# Side-chain recognition between a minibinder and a cytidylyltransferase family protein

A protein surface that mixes exposed hydrophobic groups with charged ones poses a double problem: a partner must cover the former without stripping the latter of water and leaving them unpaired. One such site, largely helical, lies on an acylneuraminate cytidylyltransferase family protein from Rhodospirillales.

Target sequence: MIGKEKVLAIIPARGGSKGVPRKNVRIVGGKPLIAWTVASALAAKTVDRTILSSDDPEIMTAAQDWGCEIPFTRPPNLATDTASMLDVVHHAVENCGGGFEWVVLLQPTSPLRSPDDIDATIYACVQANAPAAVTVTPSDKSPFWMYFRGESGLMKPVLDDPRTLSYRRQDLPSAYALNGAVYVARRDWLKGRSSFVSPETICHIMPRDRSIDIDTEFDLSMLEAYLSVRKNAAV

Starting minibinder, 81 residues: MDPDDTSPEAQEERAAQTERFKAAAAVLARILYEFETHPGEPPPISPEEARILDDFFAEVGPEQYGNFAKIILEMLRRLQQ

Here is the predicted structure of the unmutated complex.
Amino acid sequence: MIGKEKVLAIIPARGGSKGVPRKNVRIVGGKPLIAWTVASALAAKTVDRTILSSDDPEIMTAAQDWGCEIPFTRPPNLATDTASMLDVVHHAVENCGGGFEWVVLLQPTSPLRSPDDIDATIYACVQANAPAAVTVTPSDKSPFWMYFRGESGLMKPVLDDPRTLSYRRQDLPSAYALNGAVYVARRDWLKGRSSFVSPETICHIMPRDRSIDIDTEFDLSMLEAYLSVRKNAAV
Amino acid sequence: MDPDDTSPEAQEERAAQTERFKAAAAVLARILYEFETHPGEPPPISPEEARILDDFFAEVGPEQYGNFAKIILEMLRRLQQ
Repeated sequence: MIGKEKVLAIIPARGGSKGVPRKNVRIVGGKPLIAWTVASALAAKTVDRTILSSDDPEIMTAAQDWGCEIPFTRPPNLATDTASMLDVVHHAVENCGGGFEWVVLLQPTSPLRSPDDIDATIYACVQANAPAAVTVTPSDKSPFWMYFRGESGLMKPVLDDPRTLSYRRQDLPSAYALNGAVYVARRDWLKGRSSFVSPETICHIMPRDRSIDIDTEFDLSMLEAYLSVRKNAAV
Repeated sequence: MDPDDTSPEAQEERAAQTERFKAAAAVLARILYEFETHPGEPPPISPEEARILDDFFAEVGPEQYGNFAKIILEMLRRLQQ
């Protein structure tokens, strides 16, 4: 809750993952991948209700075991490889019984996003009087040094800007990349939109070690290795 | 390896990869911690530790190696606050 306004968190998790079979129920750090996101959402101080959008009974069971509410089963047409994430969000908002002014999208592929990251993103949005906020992490690659590769191997700068000719990184503005960990928007502002990102959207910066994203078996192995080190370092 | 392969051999390889990554992570964490707490004094690296890091670098390549080292370093710096 923020003042008098209520916050709905939506966790989207379909059964048909690519790159990692059964991704959302794979055990990492002693619990299913989705359980990391369920736990952070339930511990966030600003979140009033946390719901799952899934088509998969095993994912639903795992999320329920960790305290997540499941008000519906995701329709099959929203569980395809081509389904829009915003259509999934709009369906969830329309089918959970209402009563919320804020929508938060929490992807299970960002398992190390914390409850404080959720709260800080929502607080930053409210403090800026912005209709939406998203999390970002520092980028090691400057967009001024990025190029599209053309037909003959010729390169075209990503930015049409004379700073693309700079040879010194310190002469370029800092860049940030969407990390996919937290998306926040007012419900009324999000209605009919296809993205949380707009000219009105602000960002909240997350550190790299909480911005790990799970797409491949390699990512799971790296996450296990990171968690092992983090556990030992806390001693 | 095919990510959909559920054979015992593929599962053993995935488990082995995880254990190699844990060993490399532990070496990186020790080196980075000692460097952060004793700047200008490069920590000693045993022949076994050097081999673990060389094998890890060869397996993941320079970009992933550097990214993982940065992730560990940021975590260590936060624990020192």

Each variant was compared with the baseline, the best design up to that point. All substitutions were in the binder, and residues numbered above 81 belong to the target. Structures and binding effects alike were computed, not measured, and may be mistaken.

## Met75Thr

With Met75Thr, the binder was predicted to bind less avidly. From helix 3, methionine had lain against target Asp209, Tyr226, Val229, Arg230 and Ala233. Threonine formed hydrogen bonds to Asp209 and Tyr226 but packed only against the latter, apparently a poor exchange for broad coverage.

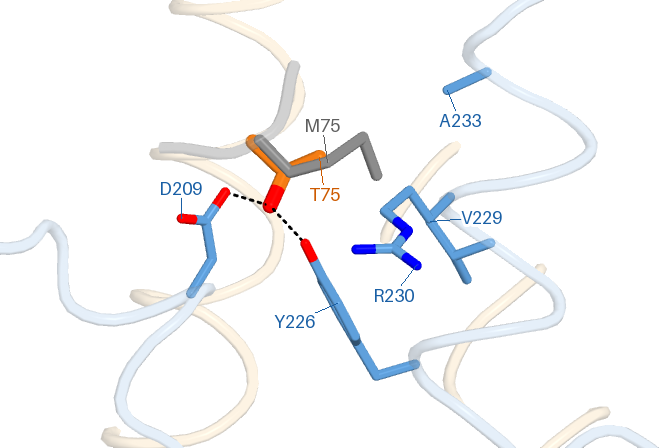
Met75Thr, with the old side chain gray, the new one orange, and target Asp209, Tyr226, Val229, Arg230 and Ala233 blue. Here and below, any dashes link polar atoms that lie close in one sampled model; the text follows the consensus of the predictions, so the two can differ.

## Met75Ser

Carrying Met75Ser, the modelled binder bound less readily. Serine touched and hydrogen-bonded to Tyr226 alone. As with threonine, a short hydroxyl side chain seemed unable to replace methionine's nonpolar reach.

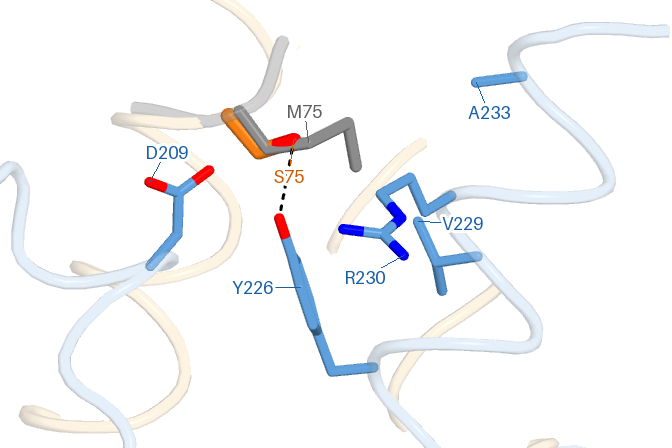
Met75Ser beside target Asp209, Tyr226, Val229, Arg230 and Ala233.

## Ala25Val

Next came Ala25Val, which greatly worsened predicted binding. In helix 1, valine kept alanine's contact with target Ala225 and added Val229. However, binder Ala29 and Met75 lost Val229, and Phe68 lost Ala225, suggesting that the branched side chain wedged the surfaces apart.

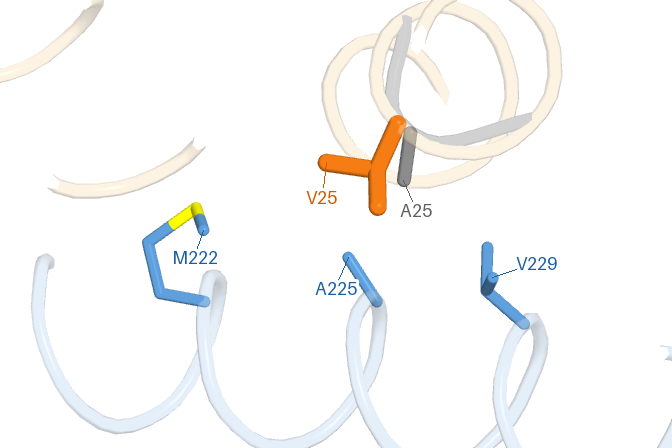
Ala25Val beside target Met222, Ala225 and Val229.

## Phe57Tyr

Once Phe57Tyr was in the sequence, computed affinity was higher, and this variant became the baseline. Neither ring at this helix 2 position touched the target consistently, and binder Lys70 ceased to pack against Asp140. The contacts did not explain the gain.

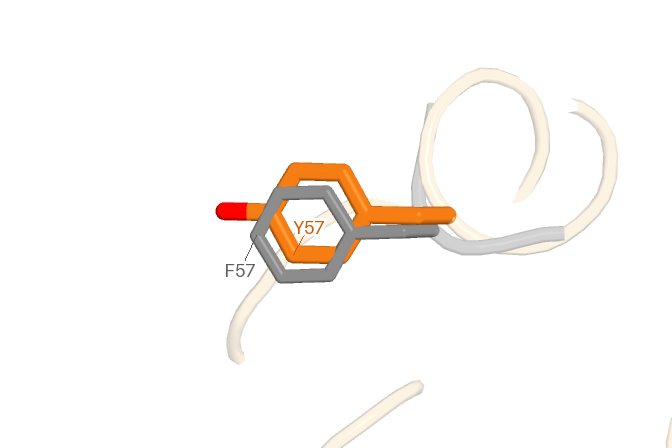
Phe57Tyr, with no target residue near enough to be drawn.

## Thr18Asp

When Thr18Asp was applied, the predicted association weakened. Aspartate preserved this helix 1 position's hydrogen bond to Ser221 but gave up its packing against Glu224, perhaps because the carboxylates repelled each other. Among other shifts, binder Glu74 lost its salt bridge to Arg208.

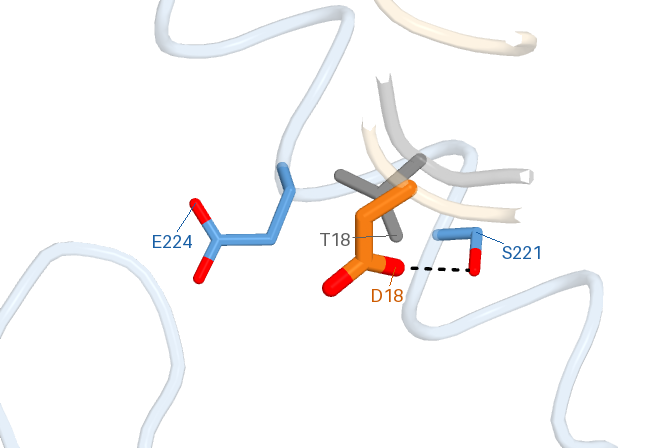
Thr18Asp beside target Ser221 and Glu224.

## Phe56Val

With Phe56Val, the binder was expected to bind far less avidly. Phenylalanine had reached Met222 from helix 2, whereas valine made no lasting target contact. Packing also shifted along helices 1 and 3, so the large ring may have supported the arrangement of the binder's helices as well.

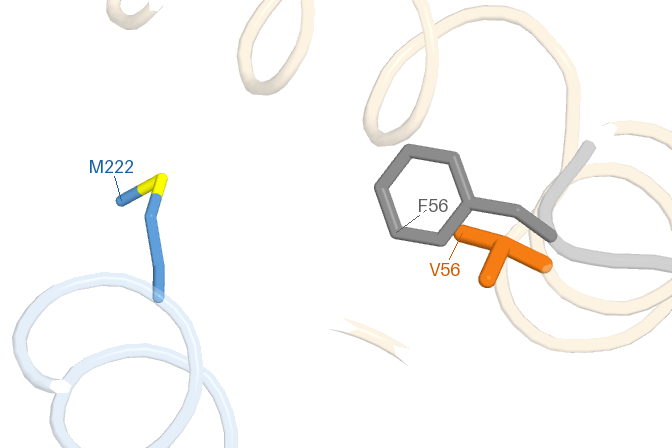
Phe56Val beside target Met222.

## Lys22Glu

Bearing Lys22Glu, the binder was predicted to bind less readily. The helix 1 lysine had rested against Glu224, Ala225 and Ser228. Glutamate kept Ala225 and Ser228 but brought negative charge close to Glu224, making repulsion the likely cost.

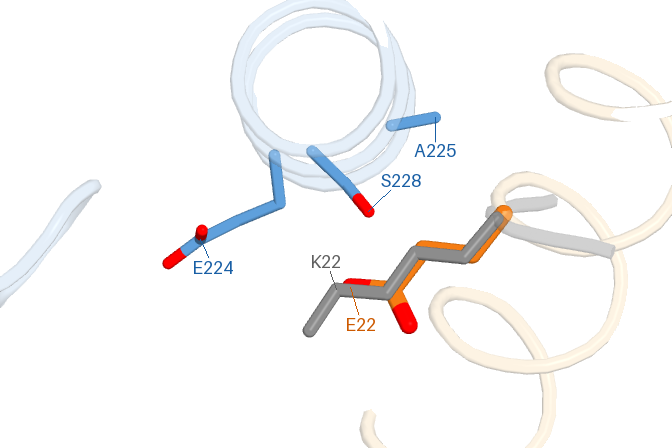
Lys22Glu beside target Glu224, Ala225 and Ser228.

## Phe68Met

Next came Phe68Met, which improved predicted binding and joined Tyr57 in the baseline. The helix 3 ring had touched Met222, Ala225 and Tyr226; methionine retained only Met222 in this model. Binder Ile72 gained Tyr226 and Val229, although Phe56 lost Met222, Ile71 lost Ile212 and Leu79 lost Ala233. A flexible thioether may have let the helix settle better than a rigid ring had.

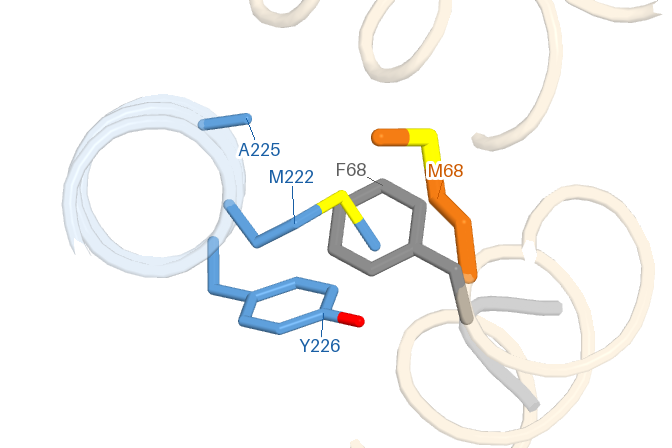
Phe68Met beside target Met222, Ala225 and Tyr226.

## Asn67Tyr

Once Asn67Tyr was introduced, computed affinity was lower. In helix 3, asparagine had grazed Tyr226, and tyrosine merely brushed Arg208, Ser211, Ile212 and Met222. Binder Met75 and Leu79 gained Ala233, but Ile72 lost Tyr226 and Met75 lost Asp209. The ring seemingly disturbed the helix without finding a seat of its own.

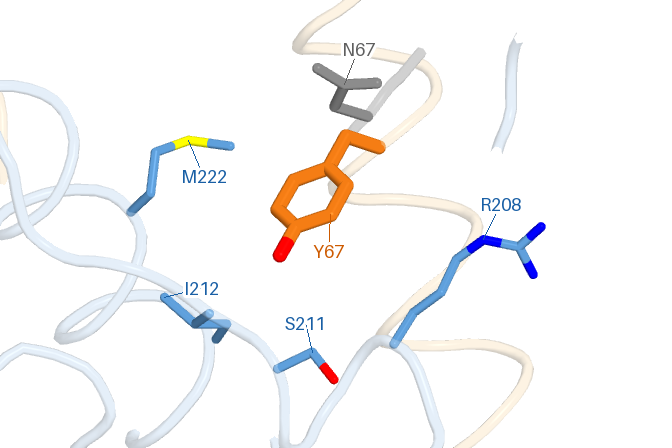
Asn67Tyr beside target Arg208, Ser211, Ile212 and Met222.

## Arg14Tyr

When Arg14Tyr was applied, the predicted association strengthened, and Tyr14 was carried forward with Tyr57 and Met68. The helix 1 arginine had packed against Glu217 and formed a salt bridge with it. Tyrosine surrendered the charge pair but lay across Glu217, Leu220 and Ser221. Salt bridges near solvent compete with water, so broader aromatic packing was plausibly worth more.

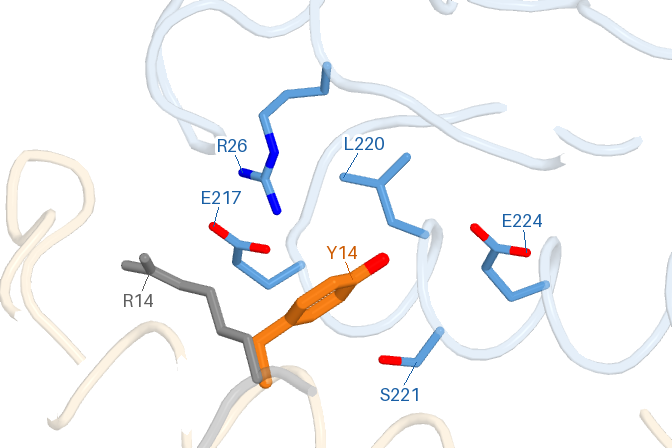
Arg14Tyr beside target Arg26, Glu217, Leu220, Ser221 and Glu224.

## Glu74Asn

With Glu74Asn, the binder was predicted to bind far less avidly. From helix 3, glutamate had held Arg208 through packing, a salt bridge and a hydrogen bond to its backbone. Asparagine offered only a hydrogen bond to the Asp209 backbone. The grip on Arg208 appeared to outweigh any repulsion between glutamate and Asp209.

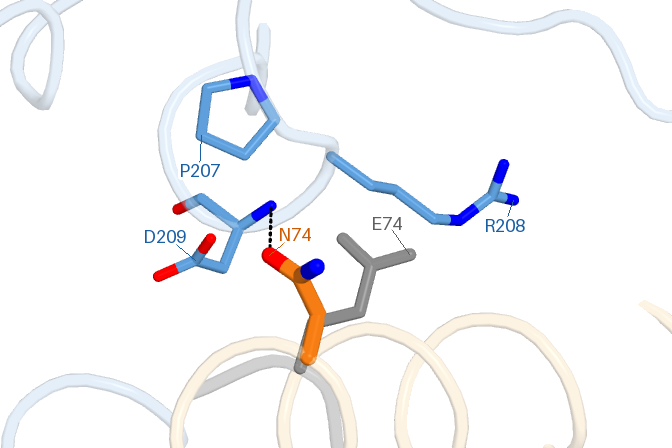
Glu74Asn beside target Pro207, Arg208 and Asp209.

## Tyr14Gln

Carrying Tyr14Gln, the modelled binder bound much less readily. Glutamine still touched Glu217 and hydrogen-bonded to its backbone and to Ser221, but the packing against Leu220 and Ser221 was gone. Together with the arginine result, this suggested that ring surface mattered more here than polar pairing.

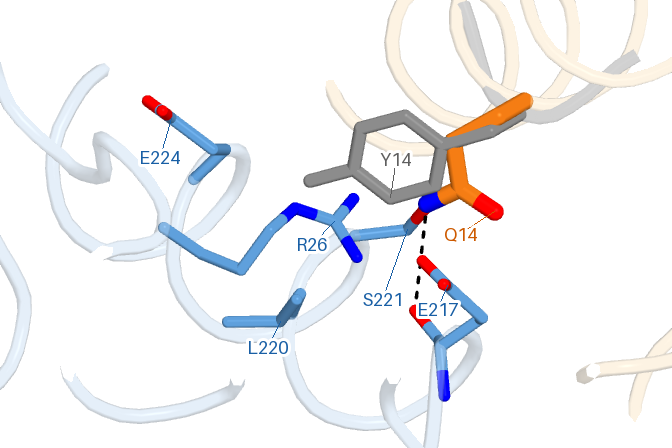
Tyr14Gln beside target Arg26, Glu217, Leu220, Ser221 and Glu224.

## Ala29Lys

Next came Ala29Lys, which sharply worsened predicted binding. The helix 1 alanine had simply rested on Val229. Lysine added contact with Ala233 and hydrogen bonds to the backbone of Val229 and Asn232, yet binder Ile72 lost Tyr226 and Glu74 stopped packing against Asp209. Accommodating a long, charged side chain may have unsettled helix 3.

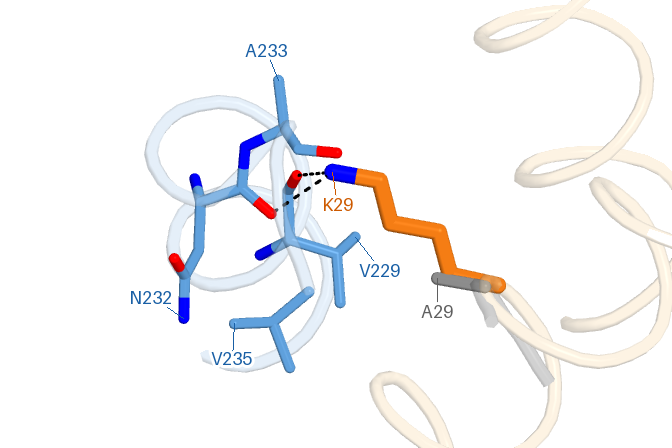
Ala29Lys beside target Val229, Asn232, Ala233 and Val235.

## Ala29Val

Once Ala29Val was in place, computed affinity was far lower. Valine still met Val229, but binder Ile72 parted from both Tyr226 and Val229, among other shifts. Since charged and nonpolar replacements both fared badly, size was the likelier limit at position 29.

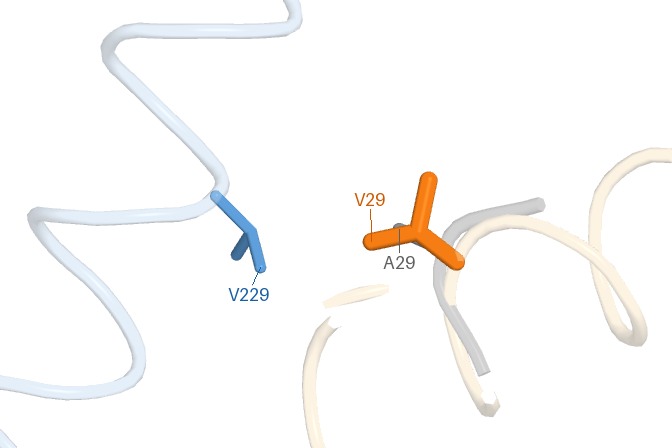
Ala29Val beside target Val229.

## Ile71Gly

When Ile71Gly was applied, the predicted association weakened greatly. Isoleucine had packed against Asp209 and Tyr226, but the glycine variant could not be placed reliably on the target, leaving its contacts unknown. Glycine removes the side chain and favors helices poorly, and either effect could have contributed.

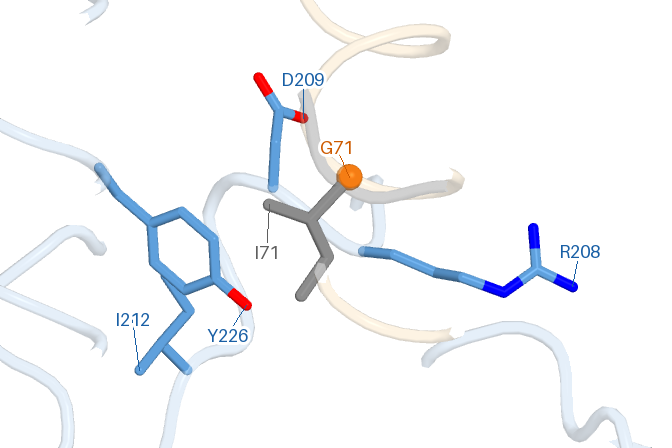
Ile71Gly laid onto the earlier design's pose, beside target Arg208, Asp209, Ile212 and Tyr226.

## Phe21Ala

With Phe21Ala, the binder was expected to bind far less avidly. The helix 1 ring had covered Phe218, Ser221 and Met222, whereas alanine only skimmed Ser221, Met222 and Ala225. A methyl group probably left this largely hydrophobic patch underfilled.

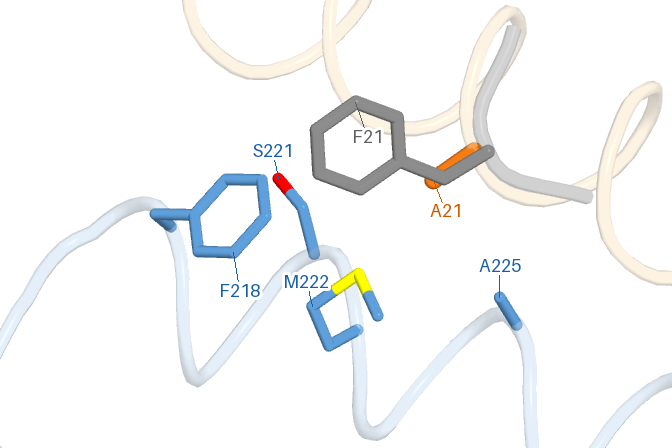
Phe21Ala beside target Phe218, Ser221, Met222 and Ala225.

## Phe21Tyr

Bearing Phe21Tyr, the modelled binder bound much less readily. Tyrosine touched the same residues as phenylalanine, so the contacts gave no explanation. One possibility was the cost of burying a hydroxyl without a hydrogen-bonding partner.

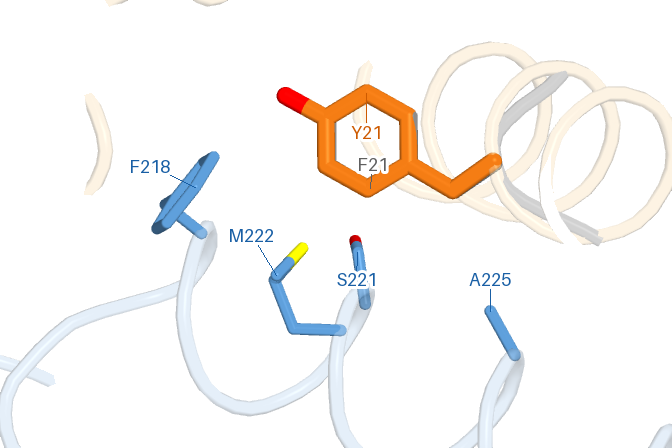
Phe21Tyr beside target Phe218, Ser221, Met222 and Ala225.

## Ile71Thr

Next came Ile71Thr, which worsened predicted binding. Threonine kept isoleucine's partners, Asp209 and Tyr226, so no lost contact accounted for the decline. Its smaller, more polar side chain may have covered the target's ring less effectively.

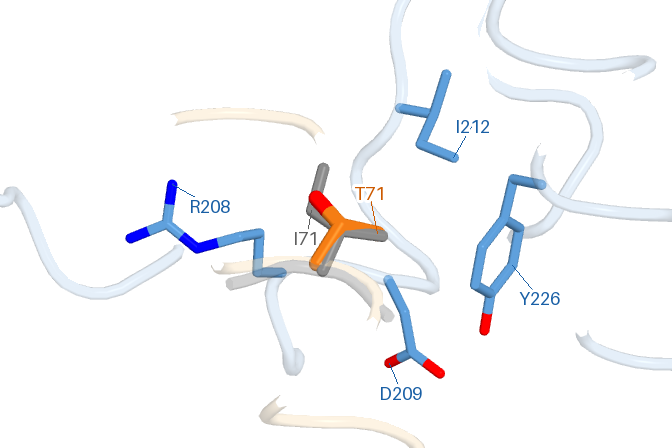
Ile71Thr beside target Arg208, Asp209, Ile212 and Tyr226.

## The resulting design

The best design overall was Phe57Tyr + Phe68Met + Arg14Tyr. It was predicted to bind far better than the starting minibinder, and its interface was modelled with confidence.

Final sequence: MDPDDTSPEAQEEYAAQTERFKAAAAVLARILYEFETHPGEPPPISPEEARILDDFYAEVGPEQYGNMAKIILEMLRRLQQ

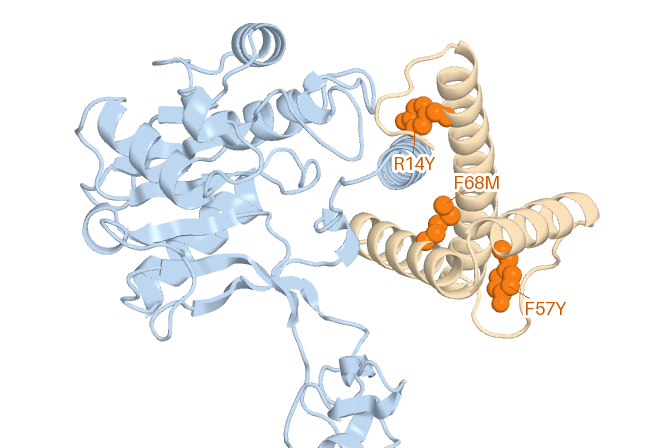
The whole final complex, with the target pale blue, the binder pale orange and the side chains that differ from the start as orange spheres.

## What this target asks of a binder

The predictions favored nonpolar coverage of the target helix running from Glu217 to Ala233. On binder helix 1, this meant tyrosine at 14, across Glu217, Leu220 and Ser221, and phenylalanine at 21, over Phe218 and Met222. Alanine was preferred at 25 and 29, where there seemed to be little room. On helix 3, the favored residues were flexible methionines at 68 and 75 and isoleucine at 71, which together with Ile72 gathered around Tyr226 in the final model. Glutamate at 74 supplied a charged anchor to Arg208. Helix 2 did better with phenylalanine at 56 and, for reasons the contacts did not reveal, tyrosine at 57.

The predictions disfavored acidic residues at 18 and 22, near Glu224; added bulk at 25, 29 and 67; a ring hydroxyl at 21; and shorter side chains at 21, 56, 71 and 74. They also argued against trading broad packing for new hydrogen bonds at 14 and 75.